Interviewer: The target is the host cell division inhibitor Icd-like protein from Salmonella enterica.

Target sequence: MRNNRPCFVWRFFSCQQSTYHTVTATSEREARAQLPDAPCLFAARIRVEGCAMFKIIVTSTDHATGCTTRVTLRQTYKTLKGAEKAAQRLAYVCSPDGRTITFTRDADVQEVRHA

Starting minibinder: DSARRLAAFLKSARVSPKEFFRILFIIVKALRNGGSPVRISIPKSFVARILKEGLRYLKSGSIDFEFDPSEGLDSREVRRLRRRVKRALKRLKQ

Folding the sequences together gives this model.
Amino acid sequence: MRNNRPCFVWRFFSCQQSTYHTVTATSEREARAQLPDAPCLFAARIRVEGCAMFKIIVTSTDHATGCTTRVTLRQTYKTLKGAEKAAQRLAYVCSPDGRTITFTRDADVQEVRHA
Amino acid sequence: DSARRLAAFLKSARVSPKEFFRILFIIVKALRNGGSPVRISIPKSFVARILKEGLRYLKSGSIDFEFDPSEGLDSREVRRLRRRVKRALKRLKQ
């Protein structure tokens, strides 16, 4: 059962490398934004029914300064459960003195949305 | 009252009140799986202290807006977090 926009596998021929690039996206514009070089010629679009992708956003906080950073990891996941397991491993709390918290890291799963 | 007790603890731990629930969620999440070298930087007794203080506050039934990480936890969310914290404490004893 699905209620999301369809995803496609896109193939582009790279004129610079004389090989194909393959990317997953909901539109050509989004697919082209992922290509590492140019010019690339459209070659194929293959519908992937029910495709959903998840990414992990890591939020790290230095509690001494209050400084927070957010990084979206490049790895994608096909299932929510798989992404949640990976995020679980990244959760982290640091207290070397056992009295104060100096650093925390949280990881949240975000479904990739395609416009 | 329970909010003052928690505020005093968090001040000693150098944690802002607004970060409290996020820290509880991080700890509960981290304790679901066995240890990884990457996670080892906090004494077990201090983790237990954080969880015990959190559980005491969550049992009070009143969540002060200073501790709410967002728009406010409804009673269902509070009960769920309370159960997860209690479960995490049990795992820590193993």

Designer: All structures and binding changes here are computed predictions, not experimental observations.

Interviewer: The first trial gives the binder arginine in place of Ser12 and phenylalanine in place of Ile40. Ser12 grazes the target's Arg99 and Thr100, while loop residue Ile40 has no consistent contact. Is the pair neutral for binding?

Designer: No, it's predicted to be beneficial, and both substitutions carry forward. Arg12 stays as peripheral as the serine, while Phe40 meets the target's Tyr92, which binder Ser41 stops leaning on. Contact between aromatic rings may help, but neither substitution can take the credit alone.

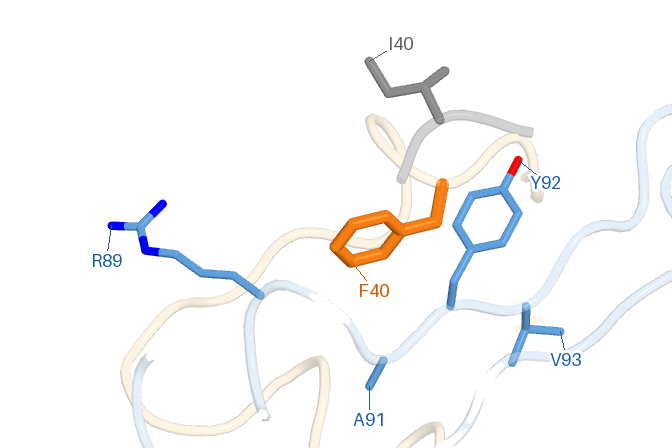
Phenylalanine in place of Ile40 near target Tyr92 and Val93, with the old side chain gray, the new one orange and target residues blue. The close-ups each come from a single predicted structure, whose polar contacts are dashed; only those that persist from model to model count as bonds in the text.

Interviewer: Binder Ile23, in the second helix, rests against the target's Ile101 and Thr104. Does threonine in its place strengthen or weaken binding?

Designer: It's predicted to weaken it greatly. Thr23 touches the target's Val93 and Ile101, but not Thr104. Threonine is smaller and carries a hydroxyl, probably a poor match for those two hydrocarbon side chains.

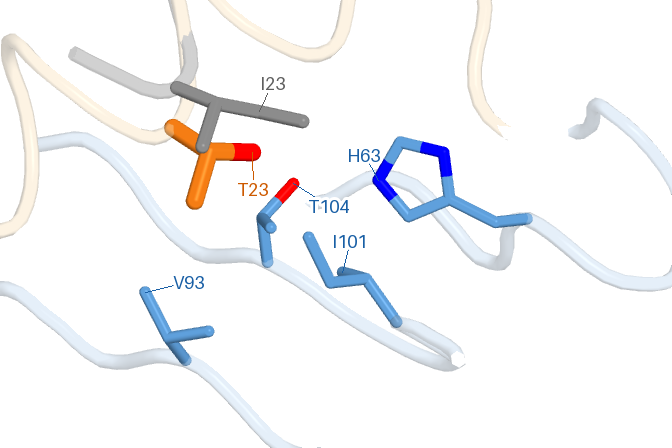
Threonine in place of Ile23, with target Val93, Ile101 and Thr104.

Interviewer: In the same helix, Ile26 lies across the target's Ala91, Tyr92, Val93, Arg105 and Asp106. Is glutamate in its place worth having?

Designer: Probably not; predicted binding falls sharply. The variant can't be placed reliably on the target, so its contacts are unknown. A negative charge would presumably be costly on a partly nonpolar patch beside the target's Asp106.

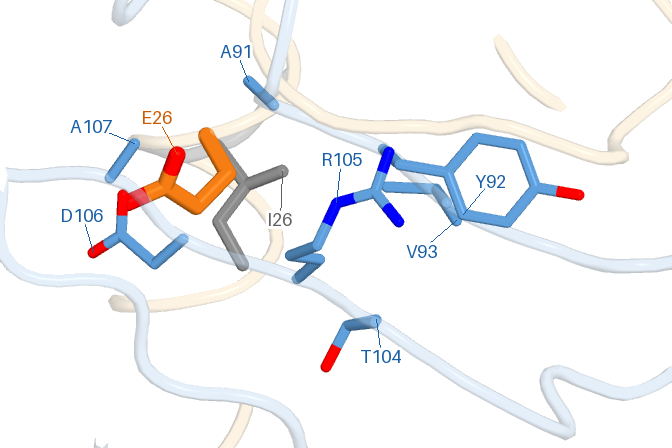
Glutamate in place of Ile26, overlaid on the earlier design's pose, with target Ala91, Val93 and Asp106.

Interviewer: Now threonine in place of Ile26, facing that same patch. Claim: this variant and the best design so far bind about equally. True or false?

Designer: False; the variant is predicted to bind far worse, again without a trustworthy arrangement. Threonine is uncharged, so charge alone can't explain both results. The likelier common cause is losing isoleucine's nonpolar surface and shape.

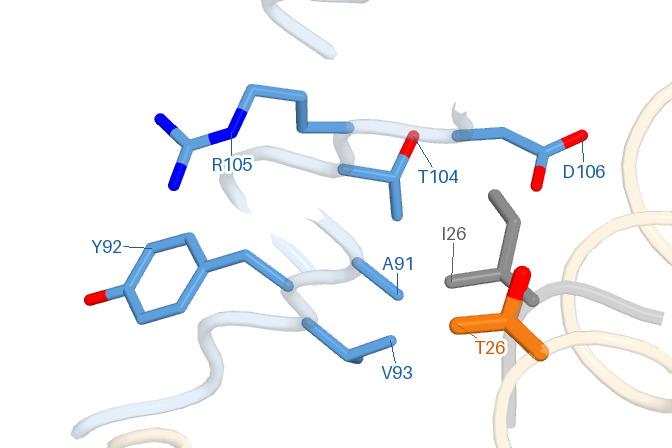
Threonine in place of Ile26, with target Ala91, Tyr92 and Val93.

Interviewer: Ile42, in the binder's loop, touches the target's Ser95. Is alanine in its place a neutral change?

Designer: No, the prediction improves, and Ala42 is kept. It still touches the target's Ser95. Next door, binder Ser41 gains a backbone hydrogen bond with target Val93 and contact with Tyr92 and Cys94, although binder Phe40 leaves Tyr92. Less bulk may let the loop settle along the target's strand.

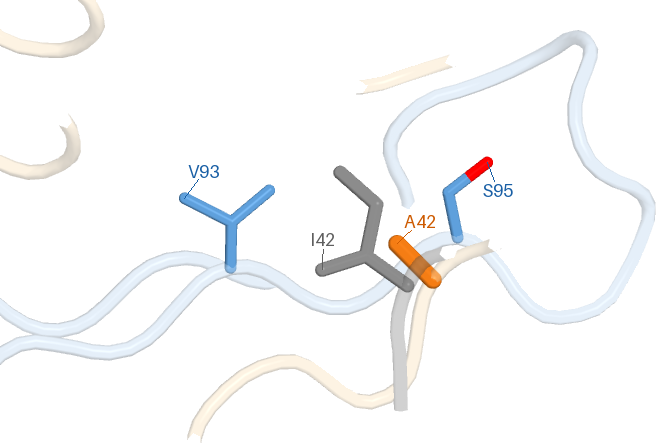
Alanine in place of Ile42, with target Val93 and Ser95.

Interviewer: With Ala42 present, binder Ile23 rests on just the target's Ile101. Does threonine in place of Ile23 now strengthen or weaken binding?

Designer: It's again predicted to weaken it greatly. Thr23 reaches the target's Val93 and Ile101, but binder Ala13 loses its backbone hydrogen bond with Ile101, and binder Ile26 loses target Arg105. The same result in two backgrounds suggests this position needs a nonpolar side chain.

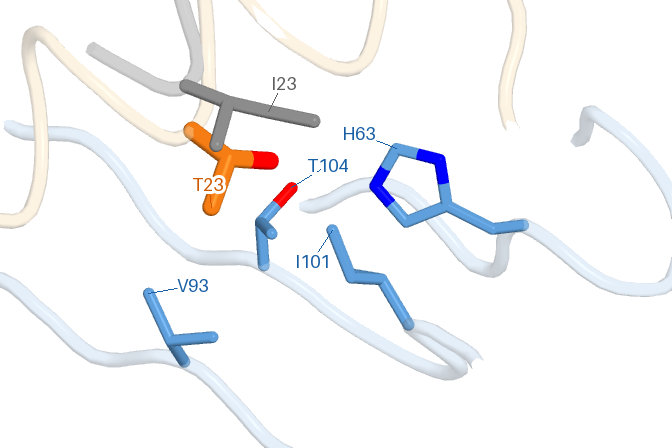
Threonine in place of Ile23, with target His63, Val93 and Ile101.

Interviewer: What about proline in place of Glu19, a second-helix residue touching the target's His63, plus methionine in place of Ala42, which touches target Ser95? Worth it?

Designer: Probably not; a large drop in binding is predicted, and no dependable complex emerges. Proline could disturb the helix and methionine could crowd the loop, but their effects can't be separated.

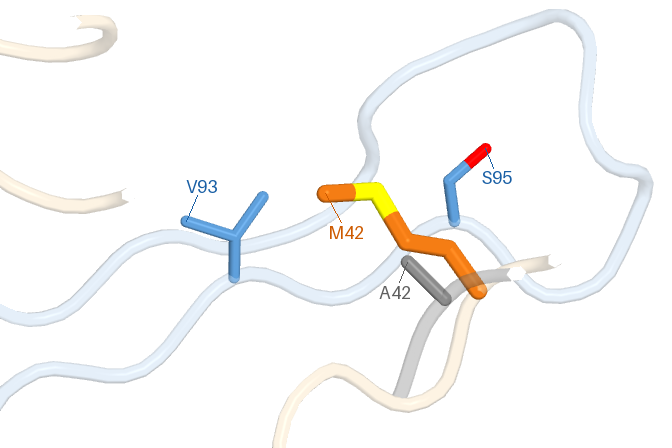
Methionine in place of Ala42, with target Val93 and Ser95.

Interviewer: Next, tyrosine in place of both Ala42 and Phe46. Ala42 touches the target's Ser95; Phe46, in the third helix, nestles against Ser95 and the target's loop from Gly98 to Ile101. Claim: binding stays about equal. True or false?

Designer: False; predicted binding is far worse, and the binder's placement is uncertain. A ring at position 42 may be too large, or the added hydroxyl at 46 may have no room. Either or both could be responsible.

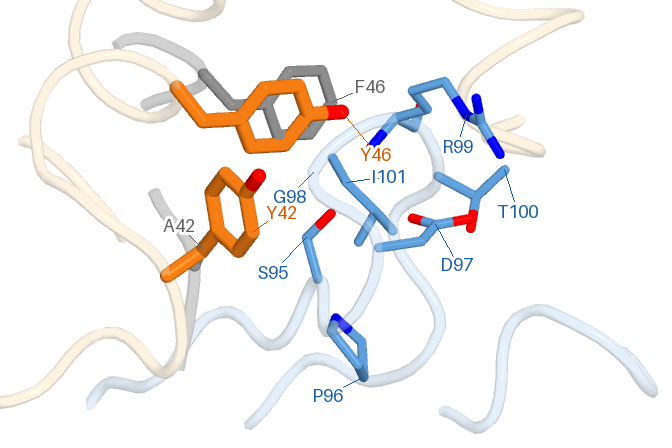
Tyrosine in place of Ala42 and Phe46, with target residues Ser95 through Ile101.

Interviewer: Binder Leu31, in the second helix, only brushes the target's Gln88. Is valine in its place neutral?

Designer: No, it's predicted to be strongly detrimental. Val31 has no lasting contact, and the binder's Glu19, Ile26 and Lys29 lose contact with target His63, Tyr92 and Gln88, respectively. Leucine's own faint contact hardly explains that. Valine suits helices less well and may shift this one.

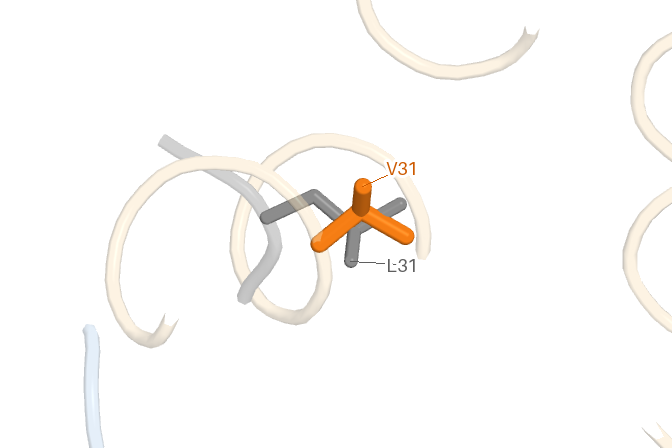
Valine in place of Leu31, with no target residue close enough to draw.

Interviewer: Take leucine in place of both Phe40 and Phe46. Phe40 now touches the target's Val93, and Phe46 sits against target Ser95 and Gly98 to Ile101. Stronger or weaker?

Designer: Weaker, by the prediction, though less drastically than with Val31. Leu40 touches the target's Tyr92 and Val93, while Leu46 only skims the loop. Losing the broad ring at 46 is a plausible cause, but this trial doesn't isolate it.

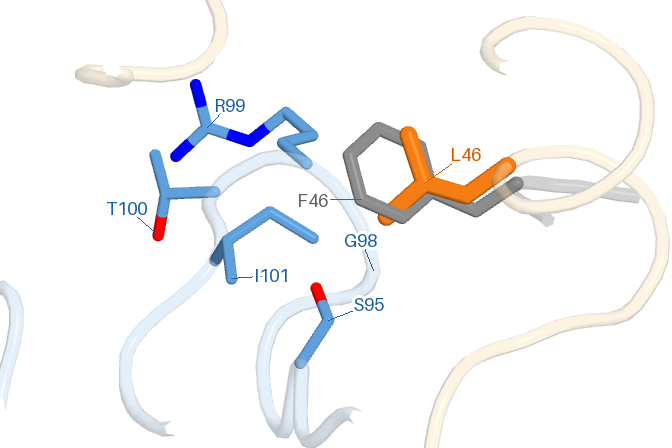
Leucine in place of Phe46, with target Ser95, Gly98, Arg99 and Ile101.

Interviewer: Arg39, in the binder's loop, lies against the target's Arg89, with their positive charges close. Is asparagine in its place worthwhile?

Designer: Probably, yes. A gain in binding is predicted, and Asn39 joins the best design so far. It hydrogen bonds to the target's Gln88 side chain and the backbone of Gln88 and Ala91, and pairs backbone to backbone with Val93. Relieving repulsion while adding these bonds likely outweighs losses elsewhere, including binder Arg32's bond to target Gln88.

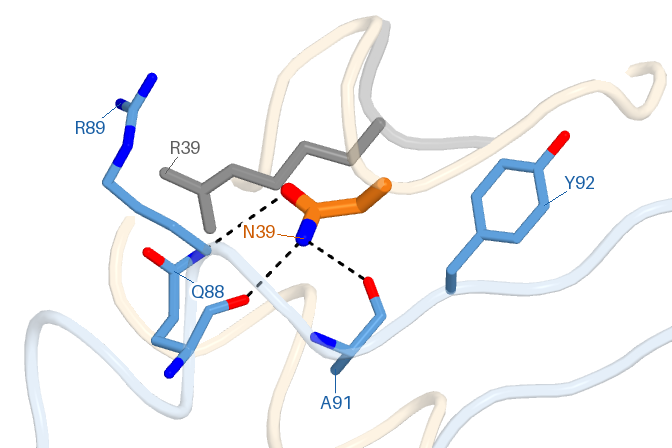
Asparagine in place of Arg39, with target Gln88, Arg89 and Ala91.

Interviewer: Binder Ile27, in the second helix, lightly touches the target's Val93. Claim: with valine in its place, binding is about equal. True or false?

Designer: True, predicted binding is about equal, so Ile27 stays. Val27 makes the same faint contact, though binder Ile50 loses target Ile101. Trimming one carbon while keeping the branched, nonpolar character seems tolerable here.

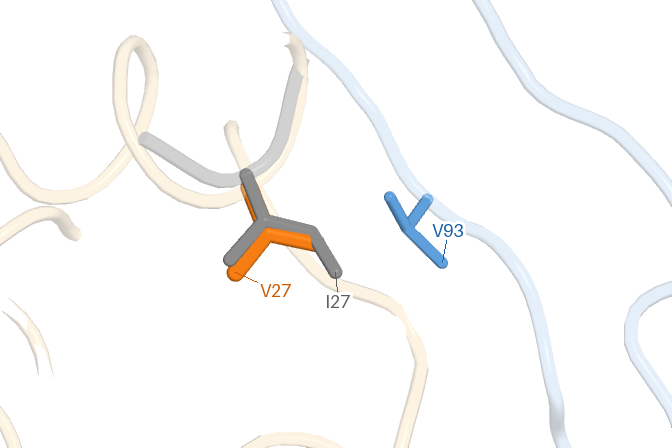
Valine in place of Ile27, with target Val93.

Interviewer: Binder Ser41 hydrogen bonds to the target's Tyr92, touches Tyr92 and Cys94, and makes backbone bonds with Val93 and Ser95. Is lysine in its place neutral?

Designer: No, the predicted harm is large. Lys41 keeps the backbone bonds and the contact with target Cys94 but loses Tyr92, and binder Asn39 loses both bonds to target Gln88. Serine's small hydroxyl-bearing side chain probably helps position the whole loop.

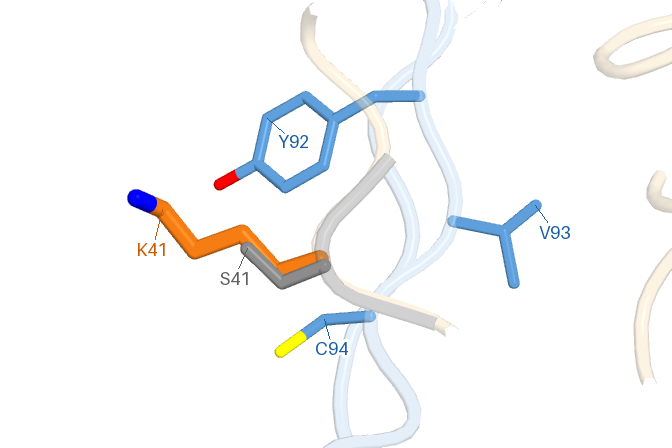
Lysine in place of Ser41, with target Tyr92, Val93 and Cys94.

Interviewer: Does isoleucine in place of Ala42, restoring the starting residue beside the target's Ser95, strengthen or weaken binding?

Designer: It's predicted to weaken it greatly. Ile42 still touches the target's Ser95, and the binder's Ile23 and Ile26 gain contacts, but binder Asn39 loses its bonds to target Gln88. Bulk here seems to displace the loop, which fits alanine's earlier gain and the paired trials with methionine and tyrosine.

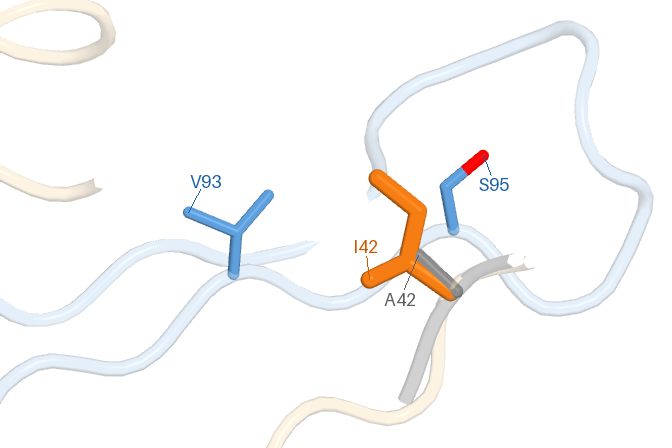
Isoleucine in place of Ala42, with target Val93 and Ser95.

Interviewer: Consider tyrosine in place of Ala13 and glutamate in place of Val38. Ala13, in the first helix, has a backbone hydrogen bond with the target's Ile101; loop residue Val38 grazes target Arg89, Ala91 and Tyr92. Worth it?

Designer: Probably not; binding is predicted to fall steeply. Tyr13 leans on the target's Arg99 and the bond to Ile101 is gone, while Glu38 just brushes target Tyr92. Binder Arg22 also loses its salt bridge with target Asp106. The ring may push the first helix away, but glutamate could share the blame.

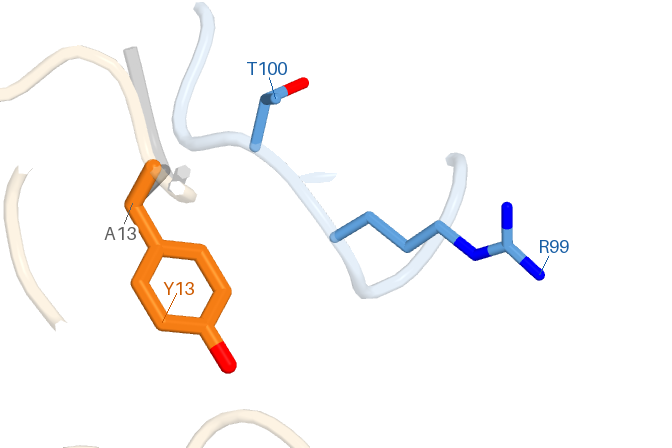
Tyrosine in place of Ala13, with target Arg99 and Thr100.

Interviewer: Now isoleucine in place of Ser41, the hydrogen-bond partner of the target's Tyr92. Claim: it matches the best design so far. True or false?

Designer: False; it's predicted to bind far worse. Like lysine, Ile41 keeps the backbone bonds and contact with target Cys94 but loses Tyr92, and binder Asn39 loses its bond to the target's Gln88 side chain. Charged and nonpolar replacements both suffer, pointing to serine's size and hydroxyl.

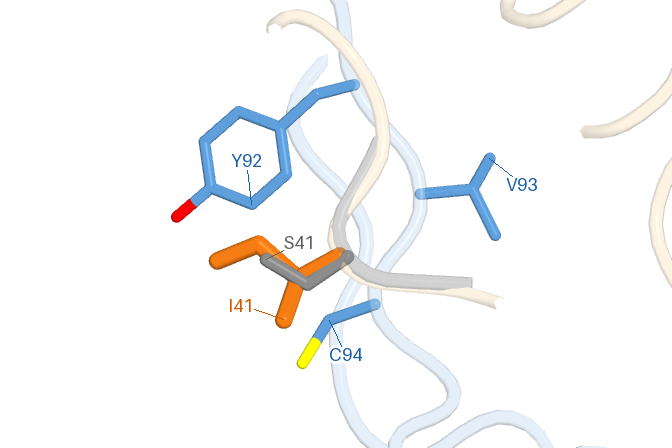
Isoleucine in place of Ser41, with target Tyr92, Val93 and Cys94.

Interviewer: Take phenylalanine in place of Ile26 and histidine in place of Ala30. Ile26 now touches the target's Ala91, Arg105 and Asp106, and Ala30's backbone hydrogen bonds to target Gln88. Is that neutral?

Designer: No, it's predicted to be highly detrimental, with no credible bound arrangement. Two rings on one helix face may overcrowd the interface, though neither can be blamed alone.

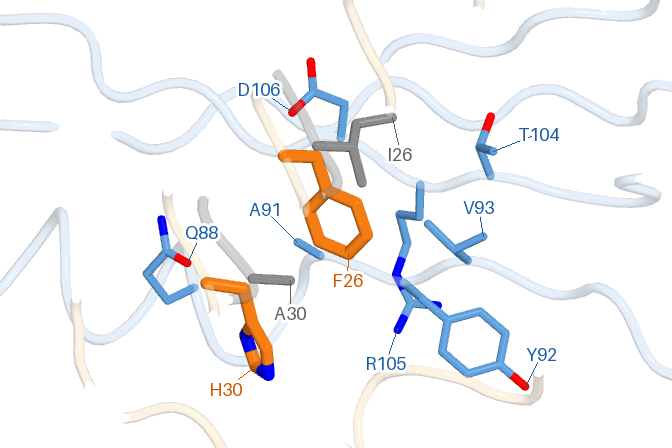
Phenylalanine in place of Ile26 and histidine in place of Ala30, with target Gln88, Ala91 and Asp106.

Interviewer: Which design is best overall?

Designer: The one carrying Arg12, Asn39, Phe40 and Ala42. It's predicted to bind far better than the starting design, with a confidently modelled interface.

Final sequence: DSARRLAAFLKRARVSPKEFFRILFIIVKALRNGGSPVNFSAPKSFVARILKEGLRYLKSGSIDFEFDPSEGLDSREVRRLRRRVKRALKRLKQ

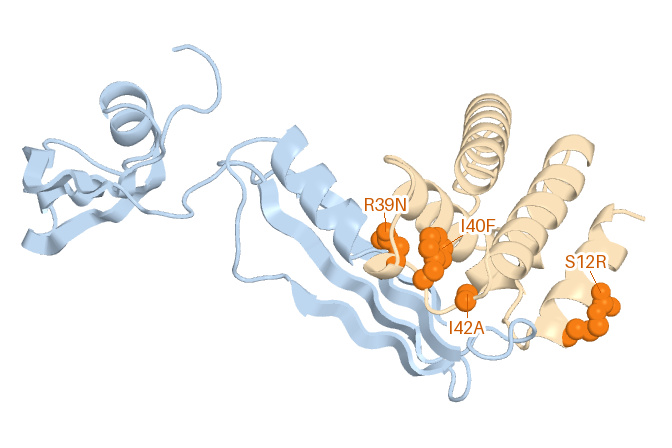
The final complex, with the target pale blue, the binder pale orange and side chains that differ from the start as orange spheres.

Interviewer: So what does this target want from a binder?

Designer: The predictions favor a loop lying close along the target's strand around Tyr92 and Val93. In the binder, that means a neutral hydrogen-bonding asparagine at 39, serine at 41 and a small alanine at 42. They also favor isoleucine at 23 and 26, covering the target's Ile101 and Ala91, and leucine at 31, perhaps for helix support. Phenylalanine at 40 and 46 and alanine at 13 and 30 look worth keeping, though that evidence comes from paired substitutions. The binder's Arg22 and Lys29 form salt bridges with target Asp106 but are never varied.

The predictions argue against polar side chains at binder positions 23 and 26, bulk at 41 and 42, and a positive charge at 39, next to the target's Arg89.